# Fitting a nanobody to a DUF3786 surface

How can a binder cover exposed hydrophobic side chains while accommodating the charges scattered among them? This site on a DUF3786 domain-containing protein posed that problem, with leucine, valine and phenylalanine lying among glutamates and arginines.

Target sequence: MANRARMRGFATPKLSFAHRNHRGDLELCVPHRMALLPLSTLRRLARPDRCTAKPSAKIELPALSSVATILGWRFLIFDKTVLETIAAAHAVFTDESGYRLAELNEGPYVTGFLKALQAPAVRRAISADRDDDKPGEPMLLLAPAICFAGLWIRHQDSDKDFILPMDPNLLPAFHNVTPTEVLTALVRASIAVPTDSASAG

Starting nanobody, 117 residues: EVQLVESGGGLVQPGGSLRLSCAASGGTPDLLNMGWFRQAPGKEREFVAAIDDVVGLYAYADSVKGRFTISADNSKNTAYLQMNSLKPEDTAVYYCAKGDKQGSLDWGQGTLVTVSS

Structure prediction before any mutation:
């Protein structure tokens, strides 16, 4: 398995990407934003108010969109020589050149993202259909300290938002979950993450 | 194993049109990662067009943009290549291909397109 992935020309992604892109072997597609929930953010939400004597069973959480950090744009990379989406690229804005490639990713976040895009609810939400609302925006939501990744379909009306988790550890993978359910699960999980491995005894 | 059968090739005058078909059978029926390649005599096989409906991708070689259109009919498990404004340099054997999700392609047998002035 690893040898076949390396034979796709991504064994050394940065060098292979530049060479193949020059030859026109690659196509960027599916622009989407990346959103991050850092561990420090999740832990702050677990303790939302210093004046609160105890964290009652109810955690009053803000909207996910108000606490997630946008990291910029990500693209899927389609390889025309094997007719497959094989990687994703994270682009960052720079002063000198506008956007440049910051990172190439392979593996489950690409495969999981593609599987999530195939879900019927996602396909309905992102289509250009002119019902009553604008199409949903696909975004990648990450909480790396908890090993969470999900496809977040963001709407102008946030009540229509939903997330498909791509990792089954905390929430059912590839099932629609609300942003509030996701944030609640992540905040609760953040309490169990070790604070410092150097201080663990 | 998927099997791919091309049809629709033939002889056509410059400026004419042809529609190639690629019927897929065997394996799991989907057309999400299909494309067309061509090989002229004495030349390397080259990419022509690809379609992936999941990601909304329609990709074309620069030499065929605006003249060729790739499409698919998933109910018939068939991909199509509509070729308009054909030129003598489009003469080649055209191959349908499908990614095997292991970094390789499954190939059809090819169909000959000849554009003669």
């Amino acid at each position: 398995m690893a040898n076949r992935a390396r034979m796709r020309g991504f064994a050394t992604p940065k060098l292979s990407f530049a060479h193949r892109n020059h030859r026109g072997d690659l196509e960027l597609c599916v622009p989407h934003r990346m959103a991050l929930l850092p561990l420090s953010t999740l832990r702050r939400l677990a303790r939302p108010d210093r004046c609160t004597a105890k964290p009652s069973a109810k955690i009053e959480l803000p909207a996910l969109s108000s606490v997630a950090t946008i990291l910029g744009w990500r693209f899927l990379i389609f390889d025309k020589t094997v007719l497959e989406t094989i990687a994703a690229a994270h682009a960052v804005f720079t002063d000198e050149s506008g956007y440049r490639l910051a990172e190439l990713n392979e593996g489950p976040y690409v495969t999981g993202f593609l599987k999530a895009l195939q879900a019927p609810a996602v396909r309905r939400a992102i289509s250009a259909d002119r019902d009553d609302d604008k199409p949903g925006e696909p975004m990648l939501l990450l909480a790396p300290a908890i090993c969470f990744a999900g496809l977040w379909i963001r709407h102008q009306d946030s009540d229509k938002d939903f997330i498909l988790p791509m990792d089954p550890n905390l929430l059912p993978a590839f099932h629609n979950v609300t942003p509030t359910e996701v944030l609640t699960a992540l905040v609760r999980a953040s309490i169990a993450v070790p604070t410092d491995s150097a201080s663990a005894g | 194993e998927v099997q791919l059968v091309e049809s629709g090739g033939g002889l056509v005058q410059p400026g004419g049109s042809l529609r190639l078909s690629c019927a897929a059978s065997g394996g799991t029926p989907d057309l999400l990662n299909m494309g067309w390649f061509r090989q002229a005599p004495g030349k390397e096989r080259e990419f022509v067009a690809a379609i992936d409906d999941v990601v909304g991708l329609y990709a074309y070689a620069d030499s065929v943009k605006g003249r060729f259109t790739i499409s698919a009919d998933n109910s018939k498990n068939t991909a199509y290549l509509q070729m308009n404004s054909l030129k003598p340099e489009d003469t080649a054997v055209y191959y349908c291909a499908k990614g095997d999700k292991q970094g390789s392609l499954d190939w059809g047998q090819g169909t000959l397109v000849t554009v003669s002035s």

All structures and outcomes here were computed, and binding was never measured. Each variant was built on, and compared with, the best design so far, called the parent. Residues are numbered sequentially along each chain rather than by an antibody scheme.

## 1. A97M

A97M, at the base of CDR3, scored far below the parent. The binder's Ala97 had only grazed target Leu83, and with methionine the complex could not be placed reliably. The longer side chain may have had too little room.

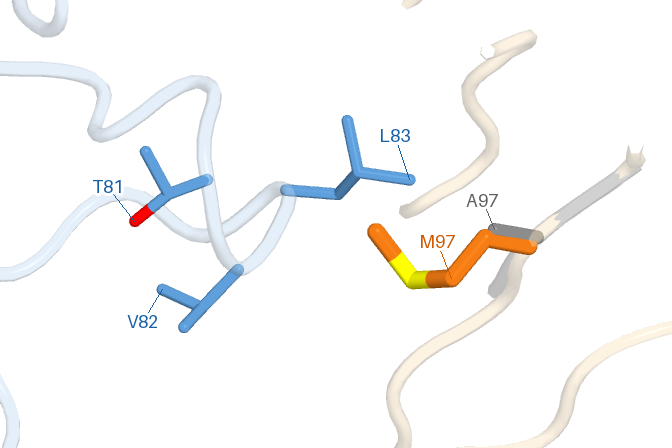
A97M laid onto the parent's pose, with the old side chain gray, the new one orange, and target Thr81, Val82 and Leu83 blue. Throughout, dashed lines are the polar contacts of just the one model drawn; only those that persist from model to model count as bonds in the text.

## 2. G103K

G103K, in CDR3, was expected to help and was carried forward. Glycine had brushed target Arg8, Val82 and Glu84, whereas lysine made a backbone hydrogen bond to Glu84. Replacing a flexible glycine may have steadied the loop, and a positive charge plausibly suited this acidic neighbor.

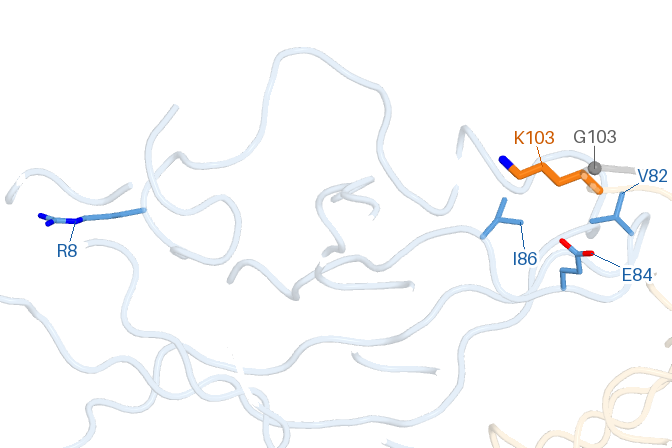
G103K with target Arg8, Val82, Glu84 and Ile86.

## 3. L31F + Y58D

Pairing L31F in CDR1 with Y58D in CDR2 scored about level with the parent, so neither was kept. Unlike leucine, Phe31 rested against target Gln118 and Arg123, while position 58 had no steady partner before or after. Binder Asp53 gained a backbone hydrogen bond to target Arg123, but binder Leu57 left target Glu27, perhaps offsetting the gains.

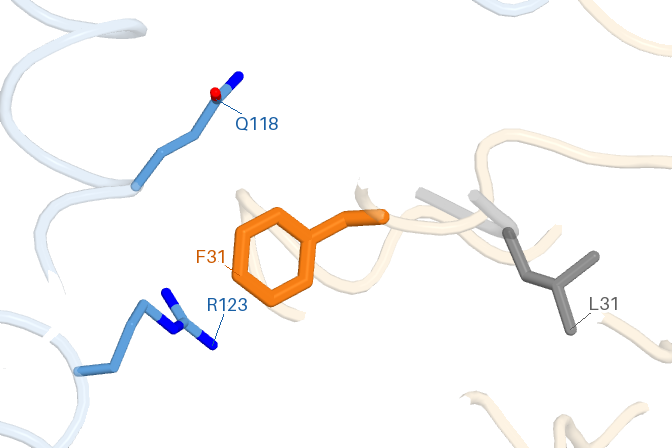
L31F near target Gln118 and Arg123, with the parent laid onto the new pose.

## 4. V55I + D100N + L105V

V55I in CDR2, with D100N and L105V in CDR3, was expected to hurt. Ile55 traded target Cys29 for Leu117, and Val105 kept leucine's contacts with target Val82 and Leu83. Asn100 removed a negative charge near target Glu84, but binder Lys101 lost its backbone hydrogen bond to that glutamate, and binder Leu57 left target Glu27. The losses may have outweighed any relief from repulsion.

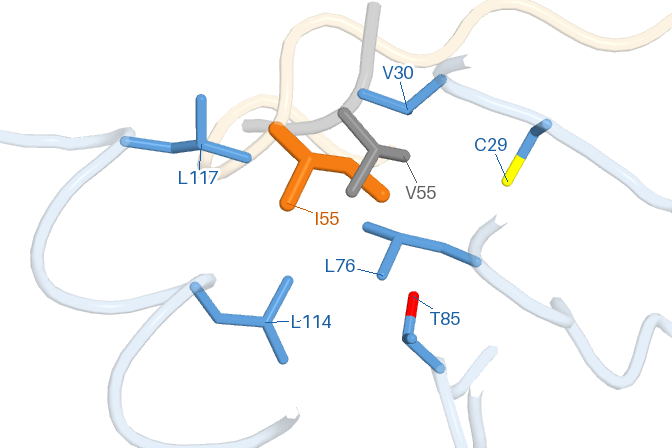
V55I with target Cys29, Val30 and Leu117.

## 5. V55F

On its own, V55F scored far below the parent. The ring kept target Val30 but exchanged Cys29 for Leu117. Binder Asn33 now leaned on target Leu83 instead of hydrogen bonding to its backbone, and binder Asp52 and Leu57 lost target Phe78 and Glu27, respectively. Extra bulk here apparently disturbed the surrounding fit.

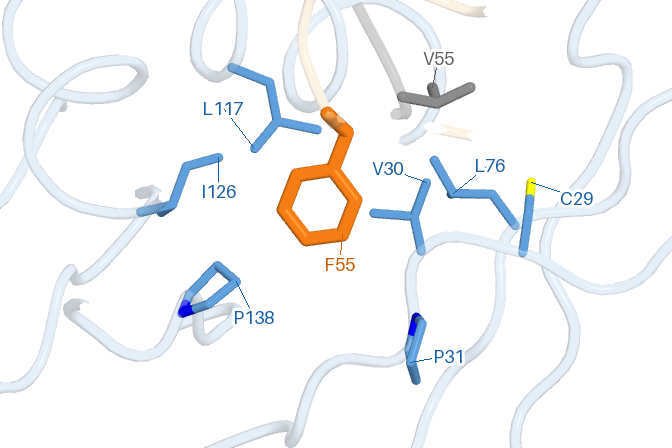
V55F among target Cys29, Val30, Pro31 and Leu117.

## 6. N33S + G35N + K103I

N33S and G35N in CDR1, together with K103I in CDR3, were expected to hurt badly, and no dependable pose emerged. In the parent, Asn33 hydrogen bonded to the backbone of target Leu83, Gly35 grazed that leucine, and Lys103 made a backbone hydrogen bond to target Glu84. Lost bonding or crowding could have been responsible, but the effects could not be separated.

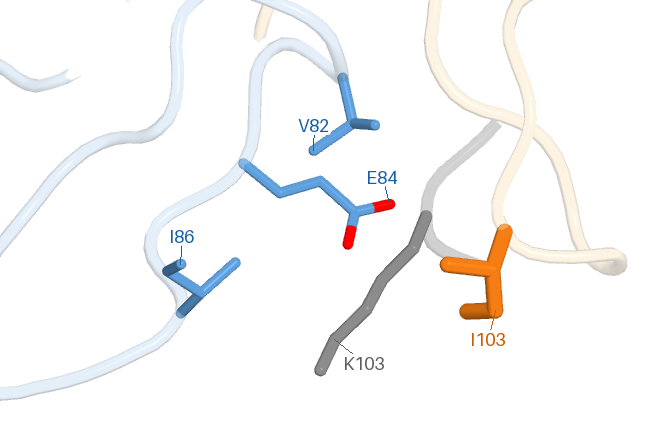
K103I laid onto the parent's pose beside target Val82, Glu84 and Ile86.

## 7. V54I

The CDR2 change V54I was expected to make little difference and was not kept. Valine and isoleucine both lay against target Gln118, suggesting that the extra carbon fitted but added nothing useful.

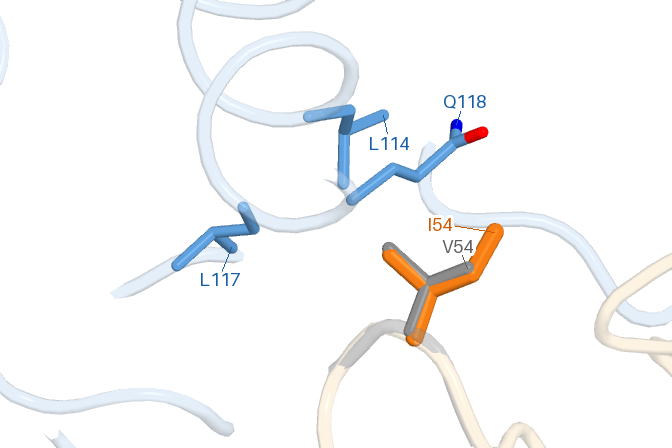
V54I with target Leu114, Leu117 and Gln118.

## 8. L57Y + A97F + S104Y

With L57Y in CDR2 and A97F and S104Y in CDR3, the variant scored far below the parent. It also docked differently. Tyr57 gave up target Glu27 and Phe78 for Val30, Pro31, Ile126 and Pro138. Positions 97 and 104, formerly just touching target Leu83 and Val82, both met target Phe75. The three rings probably could not all fit the original arrangement.

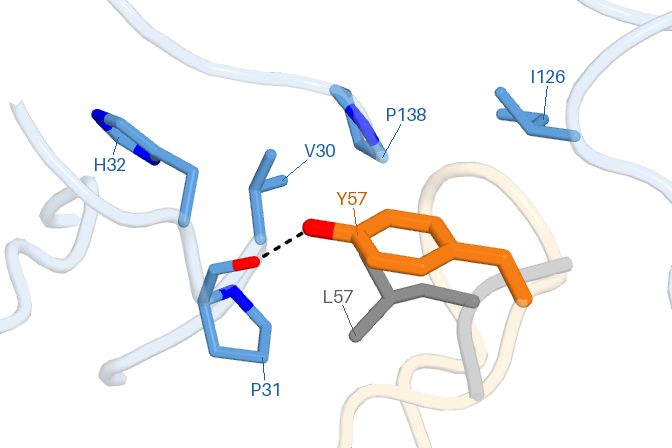
L57Y near target Val30, Pro31, Ile126 and Pro138, with the parent laid onto the new pose.

## 9. L32F + A97L

L32F in CDR1 plus A97L in CDR3 was expected to hurt severely, and the pose became uncertain. Binder Leu32 had made no lasting target contact, while Ala97 had sat lightly against target Leu83. Crowding at position 97 would agree with A97M, although Phe32 may have contributed.

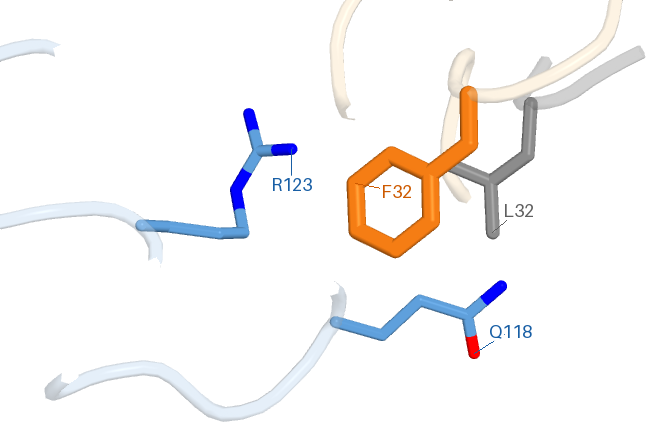
L32F with target Gln118 and Arg123.

## 10. G99A

G99A added one methyl group to CDR3 and scored far below the parent. Glycine had skimmed target Val82, Leu83 and Glu84, whereas alanine pressed on Leu83. Binder Asp52 lost target Phe78, and binder Val55 moved from target Cys29 and Val30 to Leu117. The methyl may have acted as a wedge, shifting CDR2 along the surface.

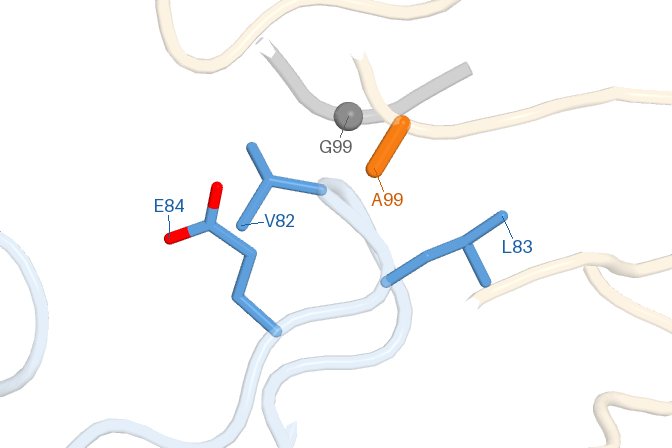
G99A beside target Val82, Leu83 and Glu84.

## 11. V55A + L57Y + Q102K

Combining V55A and L57Y in CDR2 with Q102K in CDR3 was expected to hurt greatly. Ala55 lost valine's close fit against target Cys29 and Val30, and Lys102 lacked glutamine's backbone hydrogen bond to target Glu84. Tyr57 hydrogen bonded to target Glu27 and met Cys29 and Phe78, but these and other new contacts apparently did not compensate.

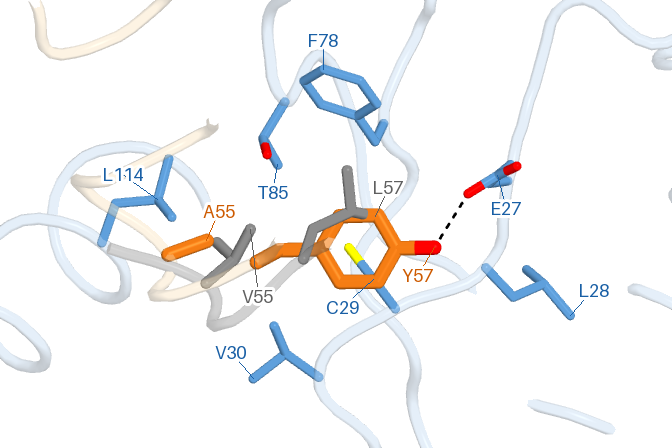
L57Y and V55A with target Glu27, Cys29, Val30 and Phe78.

## 12. L31F + G56F + Q102G

L31F, G56F and Q102G, one in each CDR, scored above the parent and were all carried forward. Two previously unengaged positions found partners: Phe31 met target Gln118, and Phe56 met target Arg123 and Ile126. Gly102 retained the backbone hydrogen bond to target Glu84, and binder Asp100 no longer sat near that like charge. Binder Asp53 and Val54 gained backbone hydrogen bonds to target Arg123.

A phenyl ring suits isoleucine and the hydrocarbon stem of arginine, making Phe56 a plausible contributor, though no variant isolated it.

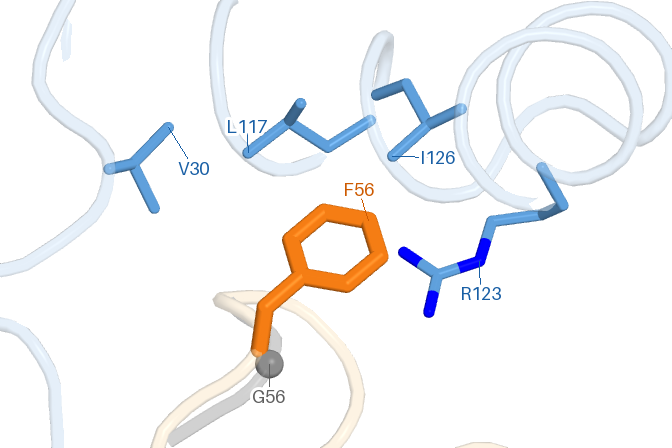
G56F with target Val30, Leu117, Arg123 and Ile126.

## 13. A50Y + D52Y

Two CDR2 changes, A50Y and D52Y, scored far below the new parent. Both original residues had contacted target Phe78. Tyr50 kept it and added target Leu83, while Tyr52 hydrogen bonded to target Gln118 instead. Binder Asn33 lost its hydrogen bond to Leu83, and binder Val55 and Ala59 lost target Cys29 and Glu27, respectively. The rings likely displaced their neighbors.

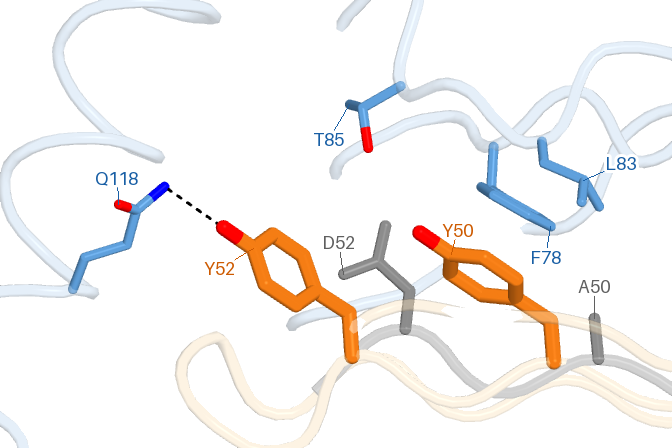
A50Y and D52Y with target Phe78, Leu83, Thr85 and Gln118.

## 14. G35S + D52T + A97P

Spread across the three CDRs, G35S, D52T and A97P were expected to hurt badly and left no trustworthy pose. The parent's Gly35 and Ala97 had bordered target Leu83, and its Asp52 had met target Phe78. Crowding, or proline's restricted backbone, may have mattered, but there were no reliable new contacts to check.

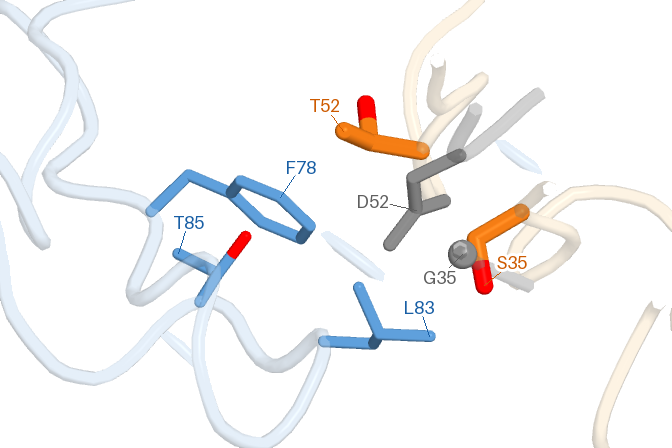
D52T and G35S with target Phe78, Leu83 and Thr85.

## 15. D52N + Y58D

The CDR2 pair D52N and Y58D scored above the parent and both were kept. Asn52 stayed against target Phe78, where a neutral amide may be easier to bury than a charge. Position 58, previously without a partner, formed a salt bridge with target Arg4, and binder Asp53 switched its salt bridge from target Arg123 to Arg4. Binder Ile51 and Phe56 also reached this N-terminal loop, although binder Ala50 left Phe78 and Lys101 lost its bond to target Glu84.

Asp58 had found no partner in variant 3, so its bridge probably depended on the surrounding changes.

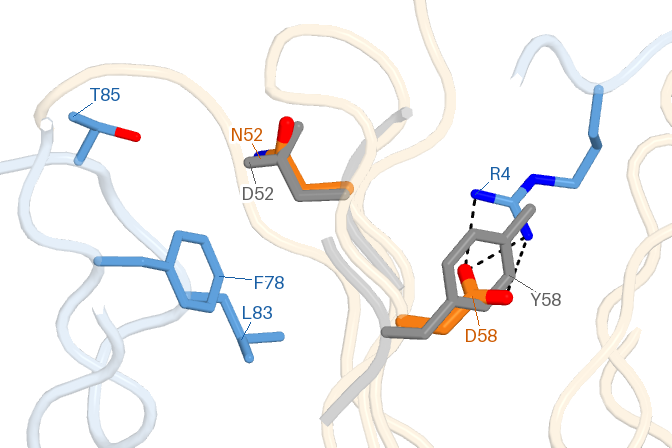
D52N and Y58D with target Arg4, Phe78, Leu83 and Thr85.

## 16. F31D + V55I

F31D in CDR1 with V55I in CDR2 was expected to hurt. Asp31 hydrogen bonded to target Gln118 but gave up the ring's packing against Gln118 and Arg123. Ile55 kept target Cys29 and Val30 and added Phe78, while binder Leu57 again left target Glu27. Either change could have been responsible.

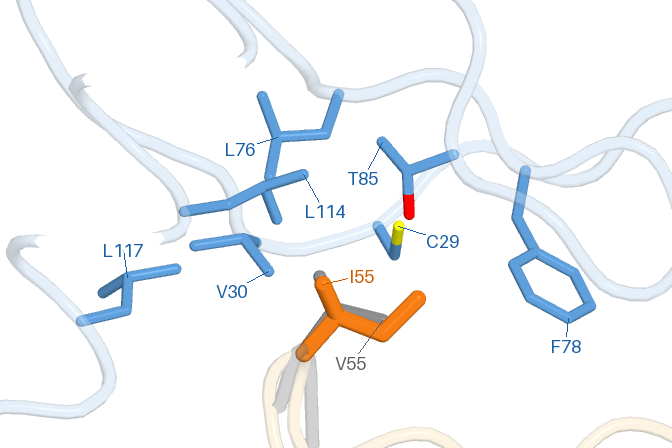
V55I with target Cys29, Val30 and Phe78.

## The resulting design

Variant 15 was the best overall, scoring far above the start with a confidently predicted interface. It carried L31F + D52N + G56F + Y58D + Q102G + G103K.

Final sequence: EVQLVESGGGLVQPGGSLRLSCAASGGTPDFLNMGWFRQAPGKEREFVAAINDVVFLDAYADSVKGRFTISADNSKNTAYLQMNSLKPEDTAVYYCAKGDKGKSLDWGQGTLVTVSS

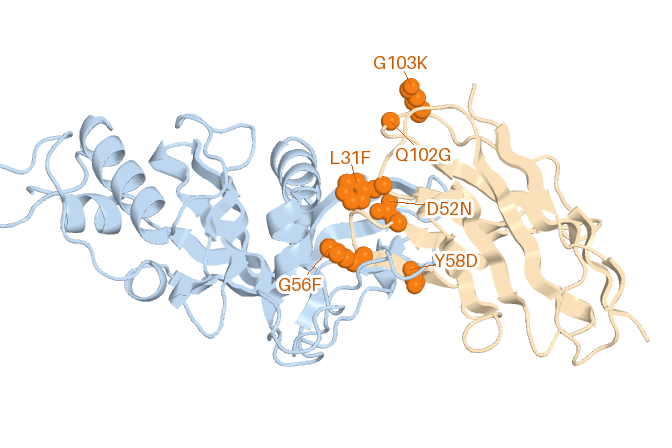
The final complex, with the target pale blue, the binder pale orange and the side chains that differ from the start as orange spheres.

## What this target wants

The predictions favored a closely fitted, largely hydrophobic center. Binder Phe37, Phe47 and Leu105 covered the target from Lys80 to Leu83, with binder Asn33 hydrogen bonding to its backbone. Binder Asn52, Leu57 and Ala59 covered target Phe78 and Glu27. Against target Cys29 and Val30, valine was preferred at position 55, where every variant with a larger or smaller residue scored below its parent.

Around that center, the favored combinations placed phenylalanines at binder positions 31 and 56 against target Gln118, Arg123 and Ile126, and aspartates at binder positions 53 and 58 toward target Arg4. Lysine at binder position 103 was the only change predicted to help in isolation.

The predictions argued against enlarging binder Ala97 or Gly99 beside target Leu83. On weaker evidence from combined changes, they also favored keeping binder Gly35 and avoiding rings at 50, 52 and 57. New contacts were seldom expected to help when they disturbed the existing fit.